# Substitutions in a nanobody designed against the signal recognition particle 19 kDa protein

The target is the signal recognition particle 19 kDa protein from Candidatus Bathyarchaeota archaeon.

Target sequence: MADRVLKRPGKALIWPVNIDLTKTAGQGRKIRRELCVATPKLQEISRAAESLGLEYEVHKDASRPNSWWDKTGYIIVDKRHNSKRKILEMLASEIKRLRSA

Starting nanobody, numbered sequentially along the chain: QVQLVESGGGSVQAGGSLRLSCAASGNVSSLRIMGWFRQGPGKEREGVASIIPDYDYTYYTDSVKGRFTISQDNAKNTIYLQMNSLKPEDTAMYFCAGGRRITRGLLAVEGYDYWGRGTQVTVSS

The two are predicted to dock like this:
């Protein structure tokens, strides 16, 4: 009987393109443009995660496989039993709030 | 200042349901997070459910997931806790809490600035 170590369940990779209103869905945007922000920076995304009390890790200079030339980096967040879509919407909305501060 | 007033507590048989309400007044627009906590006899206060109202983002402790539902009514500045399939171990004083900022651990007592006086829930077998 194997002793199971659960994989880090409820983690999601968040790329800046996922919430970028200047990108198409084919380019990697994952939520409606009206919910996105223009040209989000990785640092803005990590600041938003911190402000929302999310656990996250920053991975600089990584690129998506189908956009290898664009080294935007990404963060990994603990979804805490919520969908990636909801997390993306929260991050985008929080960036908007922080930009307006 | 924010004031939080709980209601809806009482006694119920195991398997029954109760609906708690928490009405917020004062500077309610300053609240970034609200939640329900409980404290049983001789136990520490523990988080039950939380909500980030701007996003309707909810989070539950494992022991109540699927049985309890946190929700909100923005027009009344009120959050609710619908408690179904109640068990004797749910017996506790239930507190409403509100925080001006979101901190790590969405069910951590330390993340909340304002507290209600509590409402008793007693579940008999």
């Amino acid at each position: 009987m194997a002793d199971r170590v659960l994989k880090r369940p409820g983690k999601a990779l968040i790329w800046p393109v996922n919430i970028d209103l200047t990108k198409t869905a084919g380019q990697g945007r994952k939520i409606r443009r009206e919910l996105c922000v223009a040209t989000p920076k990785l640092q803005e995304i990590s600041r938003a995660a911190e402000s929302l009390g999310l656990e996250y890790e920053v991975h600089k200079d990584a690129s998506r496989p189908n956009s290898w030339w664009d080294k935007t980096g990404y963060i990994i967040v603990d979804k805490r039993h919520n969908s990636k879509r909801k997390i993306l919407e929260m991050l985008a909305s929080e960036i908007k709030r922080l930009r307006s501060a | 200042q924010v004031q939080l007033v709980e209601s809806g507590g009482g006694s119920v048989q195991a398997g029954g349901s109760l609906r708690l309400s928490c009405a917020a007044s004062g500077n309610v627009s300053s609240l970034r997070i609200m939640g329900w906590f409980r404290q049983g006899p001789g136990k520490e206060r523990e988080g039950v459910a939380s909500i980030i109202p701007d996003y309707d983002y909810t989070y539950y402790t494992d022991s109540v997931k699927g049985r309890f539902t946190i929700s909100q009514d923005n027009a009344k500045n009120t959050i609710y806790l619908q408690m179904n399939s109640l068990k004797p171990e749910d017996t506790a004083m239930y507190f409403c809490a509100g925080g001006r900022r979101i901190t790590r651990g969405l069910l951590a007592v330390e993340g909340y600035d304002y507290w209600g006086r509590g409402t008793q829930v007693t579940v008999s077998s």

All structures and binding effects described here are computed, and none has been measured.

## Variant 1: Y57F + G105L + L106M

The nanobody's Y57, in CDR2, rests against target N82, K86 and M90, while G105 and L106 in CDR3 graze target G53 and L52, respectively. Predicted affinity is essentially unchanged, so the starting design remains the parent, the best design so far.

F57 keeps target N82 and M90 and trades K86 for L54, R80 and I87. L105 finds no lasting partner, and M106 only brushes target R80. Any benefit from the more hydrophobic packing may be small or offset by the other substitutions.

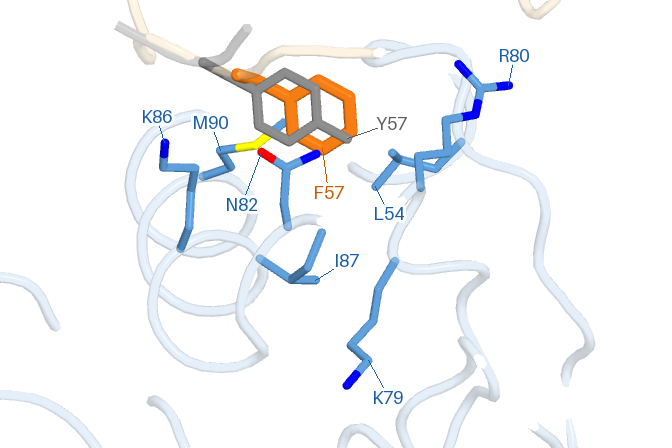
Y57F, with the old side chain in gray, the new one in orange and target residues, including L54, I87 and M90, in blue. Throughout, dashed lines are the polar contacts of just the one model drawn; the text goes by what most predictions agree on, which may be fewer bonds.

## Variant 2: R104Y + L106P

In CDR3, R104 forms a salt bridge with target E50, and L106 lightly touches target L52. Replacing both is expected to hurt badly, and the parent stays.

The variant cannot be placed reliably on the target. Tyrosine removes a charge pair and proline restricts the loop backbone, so either could be responsible.

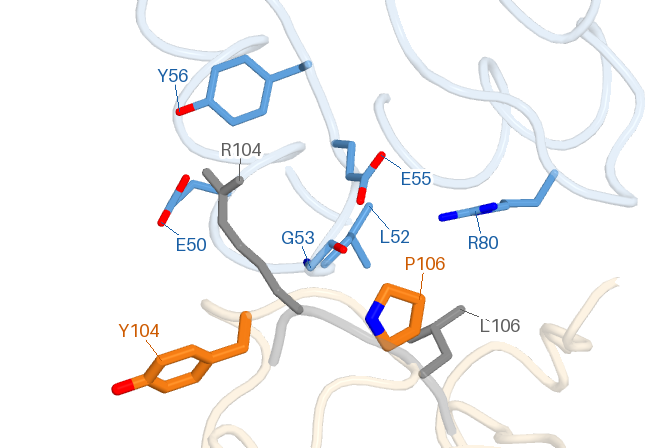
R104Y + L106P near target E50, L52 and G53.

## Variant 3: Y59Q

Y59 in CDR2 lies against target R80. Glutamine leaves predicted affinity about the same and is not carried forward.

Q59 also lies against target R80, which suggests that this contact does not require an aromatic ring.

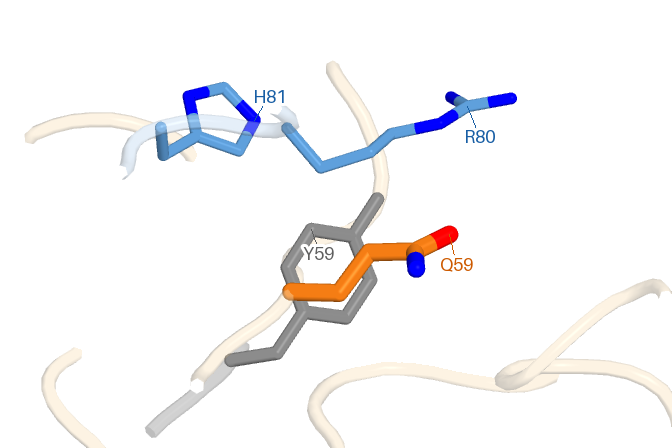
Y59Q beside target R80 and H81.

## Variant 4: G99A

G99 in CDR3 makes no persistent contact with the target. With alanine here, predicted affinity increases, and this variant becomes the parent.

A99 has no persistent contact either, and the salt bridge from R104 to target E50 disappears, so the contacts do not explain the gain. Alanine, being less flexible than glycine, may steady the base of the loop.

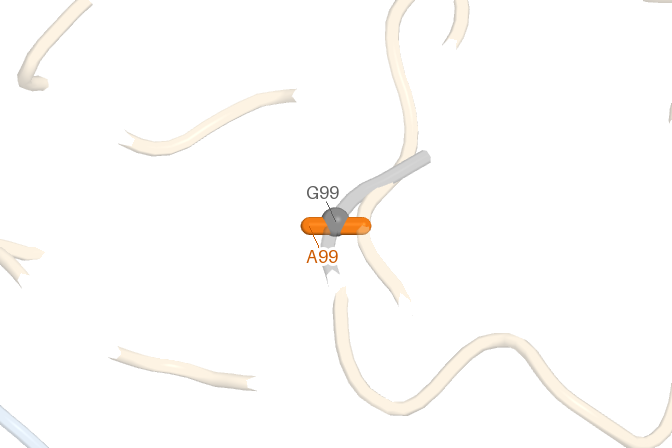
G99A, with no target residue close enough to be drawn.

## Variant 5: Y57F + G105R + L106H + G111S

In the new parent, Y57 meets target L54, N82 and M90, and L106 rests on target G53. G105 and G111 in CDR3 have no regular partners. The combination is expected to help, and all four substitutions are carried forward.

F57 adds target K86 and I87 to its packing, and H106 hydrogen-bonds to the backbone of target G53; R105 and S111 make no stable contact. Elsewhere, Y55 gains target L52 and a hydrogen bond to target E94, and R104 regains its salt bridge, although Y59 and D62 lose polar contacts. Phenylalanine plausibly suits this largely hydrophobic patch, but it also appears in the neutral variant 1 and cannot take the credit alone.

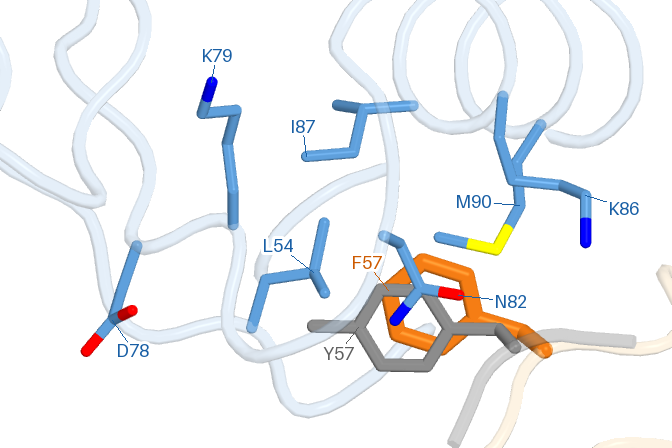
Y57F among target L54, N82, K86, I87 and M90.

## Variant 6: R32V + Y55F + F57L + I102T

R32 in CDR1 forms a salt bridge with target E94. Y55 in CDR2 hydrogen-bonds to the same glutamate and covers target L52, M90 and S93. F57 fills the neighbouring patch, and I102 in CDR3 leans on target L52. Predicted affinity decreases sharply, and the parent is retained.

The nanobody adopts a different pose, with V32 against target Y56 and V58, F55 and L57 sharing target R47, and T102 hydrogen-bonded to target E50 and Y56. Losing both polar links to target E94 while trimming hydrophobic side chains probably undermines the original arrangement.

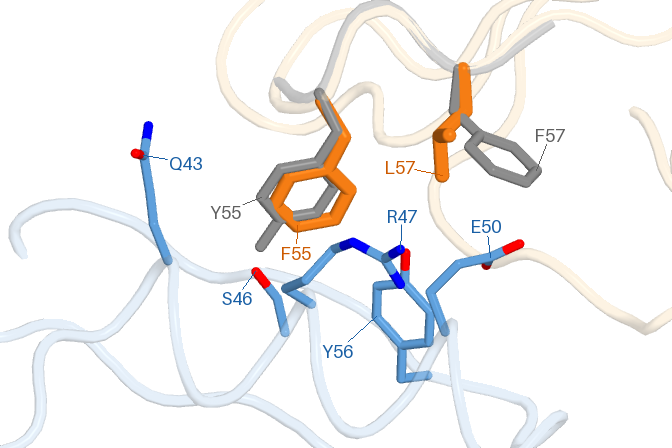
Y55F + F57L near target Q43, S46 and R47, with the parent laid onto the new pose.

## Variant 7: Y55R + D56L + I102F + R104H

Y55 and I102 both contact target L52, D56 in CDR2 has a backbone hydrogen bond with target K86, and R104 pairs with target E50. These substitutions are expected to hurt severely, and none is kept.

No dependable pose emerges. One possible cause is that arginine brings a charge to the nonpolar surface of target L52 and M90, although the other three changes may contribute.

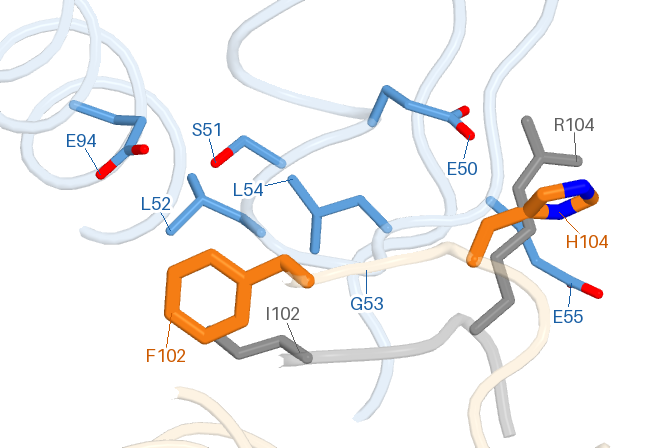
R104H + I102F near target E50, L52 and E55.

## Variant 8: R32L + I52M + Y55F + Y59F

R32 and Y55 share target E94, while in CDR2 I52 grazes target L52 and Y59 rests on target R80. The result is a large decrease in predicted affinity, so the parent stands.

The complex has no well-defined arrangement. The two tyrosine substitutions look conservative, but F55 lacks the hydroxyl and L32 the charge that suit target E94. As in variant 6, leaving that glutamate without its partners may be costly.

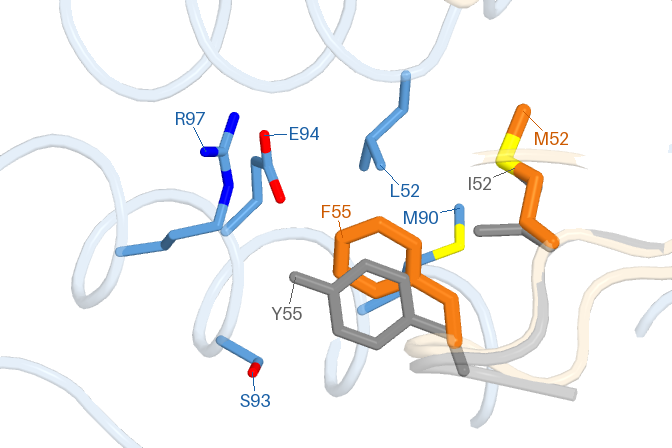
Y55F + I52M near target L52, M90 and E94, with the variant laid onto the parent's pose.

## Variant 9: I52R + R105L + H106N + V109P

I52 sits just within reach of target L52, and H106 bonds to the backbone of target G53. R105 and V109 in CDR3 lack consistent contacts. Predicted affinity decreases steeply, and the variant is set aside.

Its position on the target is uncertain. Arginine may fit poorly beside a hydrophobic patch, or proline may distort CDR3.

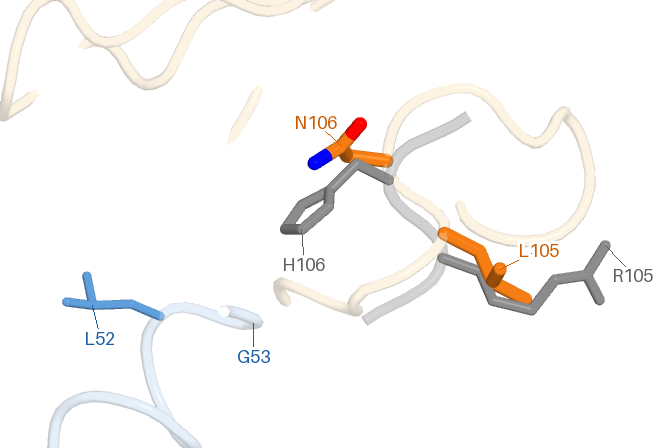
H106N + R105L near target L52 and G53.

## Variant 10: Y55I + F57L + Y59V + T103S

The rings of Y55 and F57 share target M90, Y59 meets target R80, and T103 in CDR3 skims target G53. This set is expected to hurt greatly, leaving the parent in place.

No reliable binding geometry is found. Three CDR2 rings become smaller aliphatic groups at once, so hydrophobicity alone may be insufficient without their breadth or the hydrogen bond from Y55.

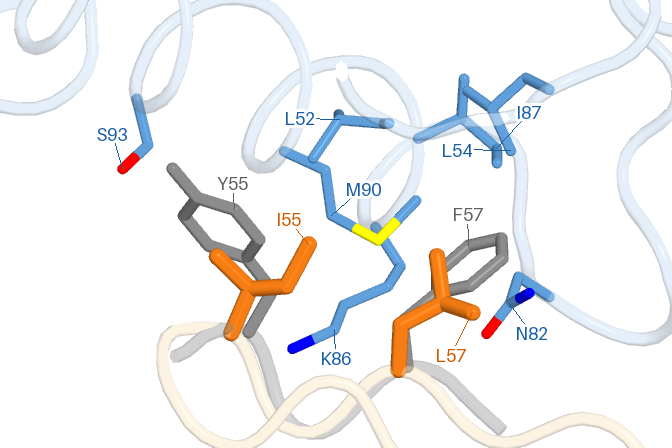
Y55I + F57L near target L52, L54, I87 and M90.

## Variant 11: R32Y + Y55H + D56I + Y59I

R32 and Y55 engage target E94, D56 bonds to target K86, and Y59 touches target R80. With all four replaced, predicted affinity decreases markedly, and the parent is kept.

The pose is too uncertain to assign new contacts. Tyrosine cannot reproduce the salt bridge of R32, and histidine is shorter and more polar than Y55, so disruption around target E94 is again plausible.

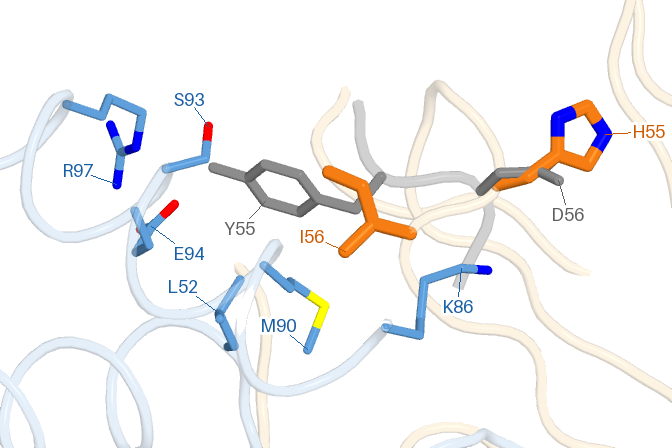
Y55H + D56I near target K86, M90 and E94, with the variant laid onto the parent's pose.

## Variant 12: Y55I + Y59K

Y55 combines packing with a hydrogen bond to target E94, and Y59 lies along target R80. The pair of substitutions is expected to hurt substantially and is dropped.

The nanobody finds no convincing pose. Because position 59 tolerates glutamine in variant 3, suspicion falls on the loss of Y55. However, lysine could also be repelled by target R80.

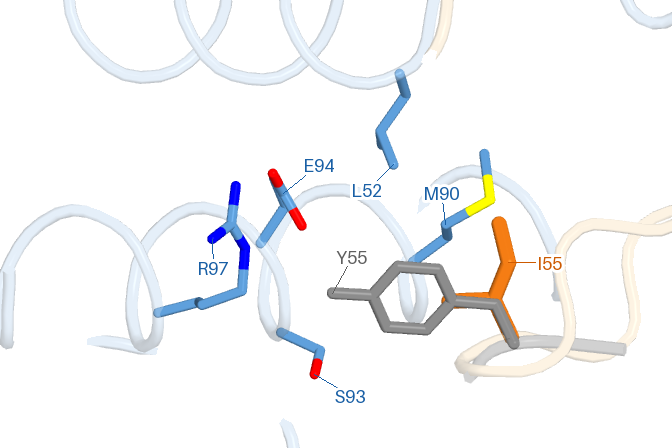
Y55I near target L52, M90, S93 and E94, with the variant laid onto the parent's pose.

## Variant 13: D54K + R100K

Neither D54 in CDR2 nor R100 in CDR3 contacts the target consistently. Predicted affinity increases, and both lysines enter the parent.

K54 only brushes target S93 and R97, and K100 has no lasting partner. R32 gains a hydrogen bond to target S51 and Y59 one to target R80, while F57 loses target K86 and R104 loses target E55. The lysines' own contacts do not explain the gain, which may come from an adjustment of the loops.

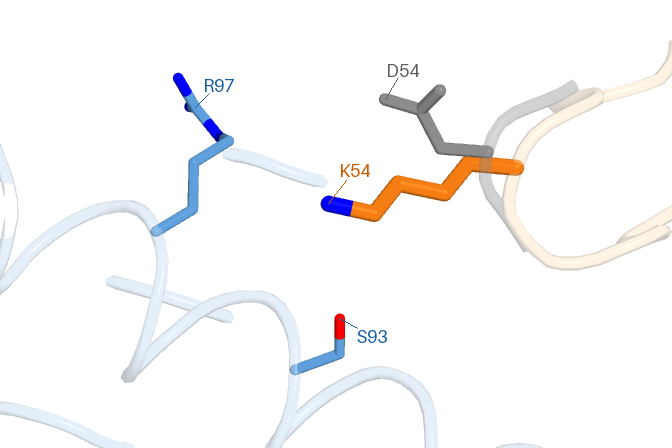
D54K near target S93 and R97.

## Variant 14: T103D + H106G + A108R

Within CDR3, T103 grazes target G53, H106 bonds to that residue's backbone, and A108 has no regular contact. Together the substitutions are expected to help, and the variant becomes the parent.

None of the new residues holds a stable contact, but CDR2 shifts its interactions. F57 regains target K86, T58 exchanges a hydrogen bond with target N82 for one with target H81, and Y59 leaves target R80 to bond with the backbone of target L52. A reshaped CDR3 may let CDR2 seat better.

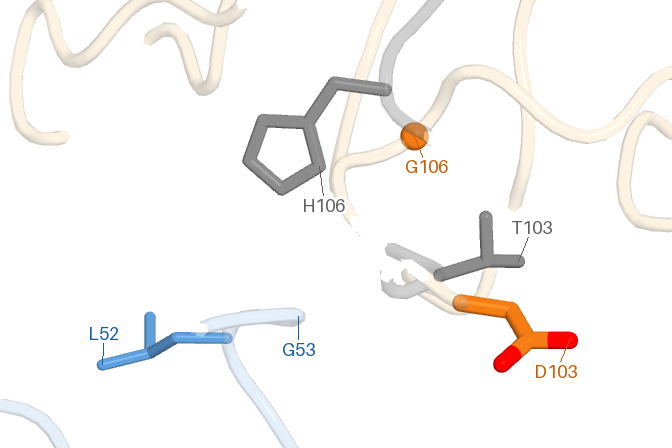
H106G + T103D near target L52 and G53.

## Variant 15: R105M

In this parent, R105 makes a backbone-to-backbone hydrogen bond with target G53, rests on target E55 and lies near the like charge of target R80. Methionine decreases predicted affinity, so arginine stays.

M105 preserves the hydrogen bond and the packing, but Y59 loses target L54 and framework D62 loses its salt bridge with target R80. Arginine may offer a useful attraction to target E55 or support these neighbouring contacts, outweighing any repulsion.

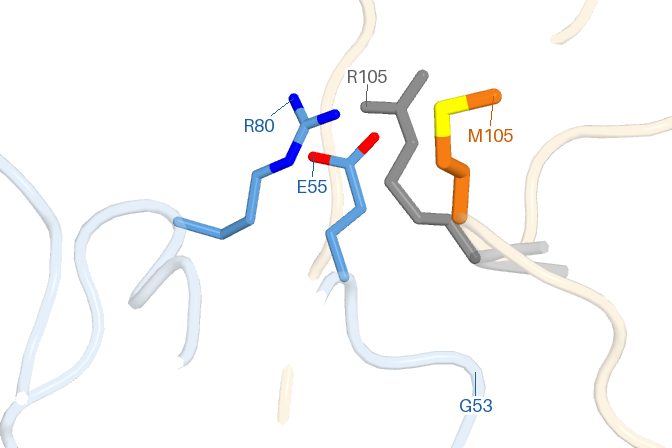
R105M near target G53, E55 and R80.

## Variant 16: Y55V + D56E + F57S

Y55 and F57 together cover target L52, L54, I87 and M90. Y55 also hydrogen-bonds to target S93 and E94, and D56 to target K86. Changing all three is expected to hurt heavily, and the parent is retained.

No trustworthy pose results. Valine and serine are probably too small to cover the surface that the rings occupy.

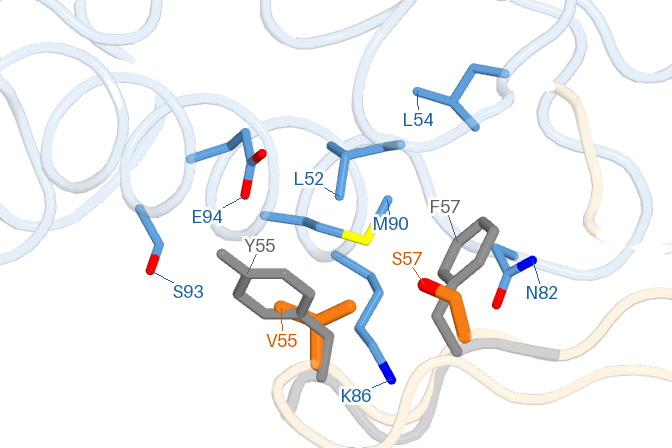
Y55V + F57S near target L52, L54, M90 and E94, with the variant laid onto the parent's pose.

## The final design and what the target favors

The best design is variant 14, whose predicted binding is far better than that of the starting nanobody. It carries D54K + Y57F + G99A + R100K + T103D + G105R + L106G + A108R + G111S.

Final sequence: QVQLVESGGGSVQAGGSLRLSCAASGNVSSLRIMGWFRQGPGKEREGVASIIPKYDFTYYTDSVKGRFTISQDNAKNTIYLQMNSLKPEDTAMYFCAGAKRIDRRGLRVESYDYWGRGTQVTVSS

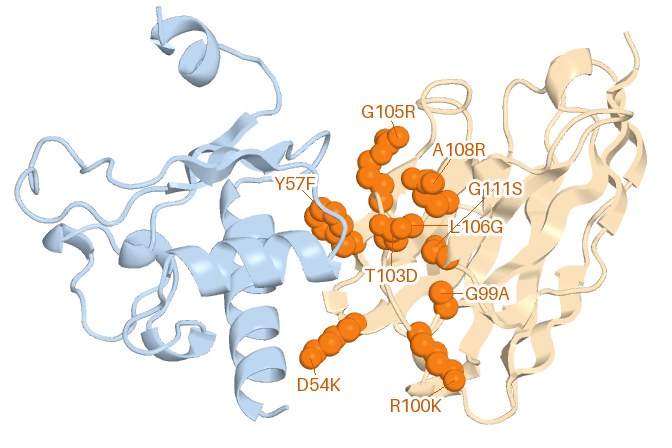
The final complex, with the target in pale blue, the nanobody in pale orange and the side chains that differ from the start as orange spheres.

The predictions favor aromatic rings at nanobody positions 55 and 57, over the hydrophobic surface of target L52, L54, I87 and M90. Tyrosine at 55 also hydrogen-bonds to S93 and E94 on a target helix, while 57 accepts phenylalanine or tyrosine. Around this core, R32 supplies a positive partner for target E94, D56 a backbone hydrogen bond with target K86, and I102 a hydrophobic contact with target L52.

Along the target's loops, T58 and framework Y60 meet target H81, and D62 pairs with target R80. Arginine is favored over methionine at 105, and position 59 tolerates glutamine, at least in the starting design. Residues without direct contacts matter too, as the preference for alanine over glycine at 99 shows.

The predictions argue against shrinking the rings at 55 and 57, removing the partners of target E94, or placing proline at 106 or 109. Every variant that replaces Y55 has much lower predicted affinity, although each of these cautions rests on substitutions made in combination.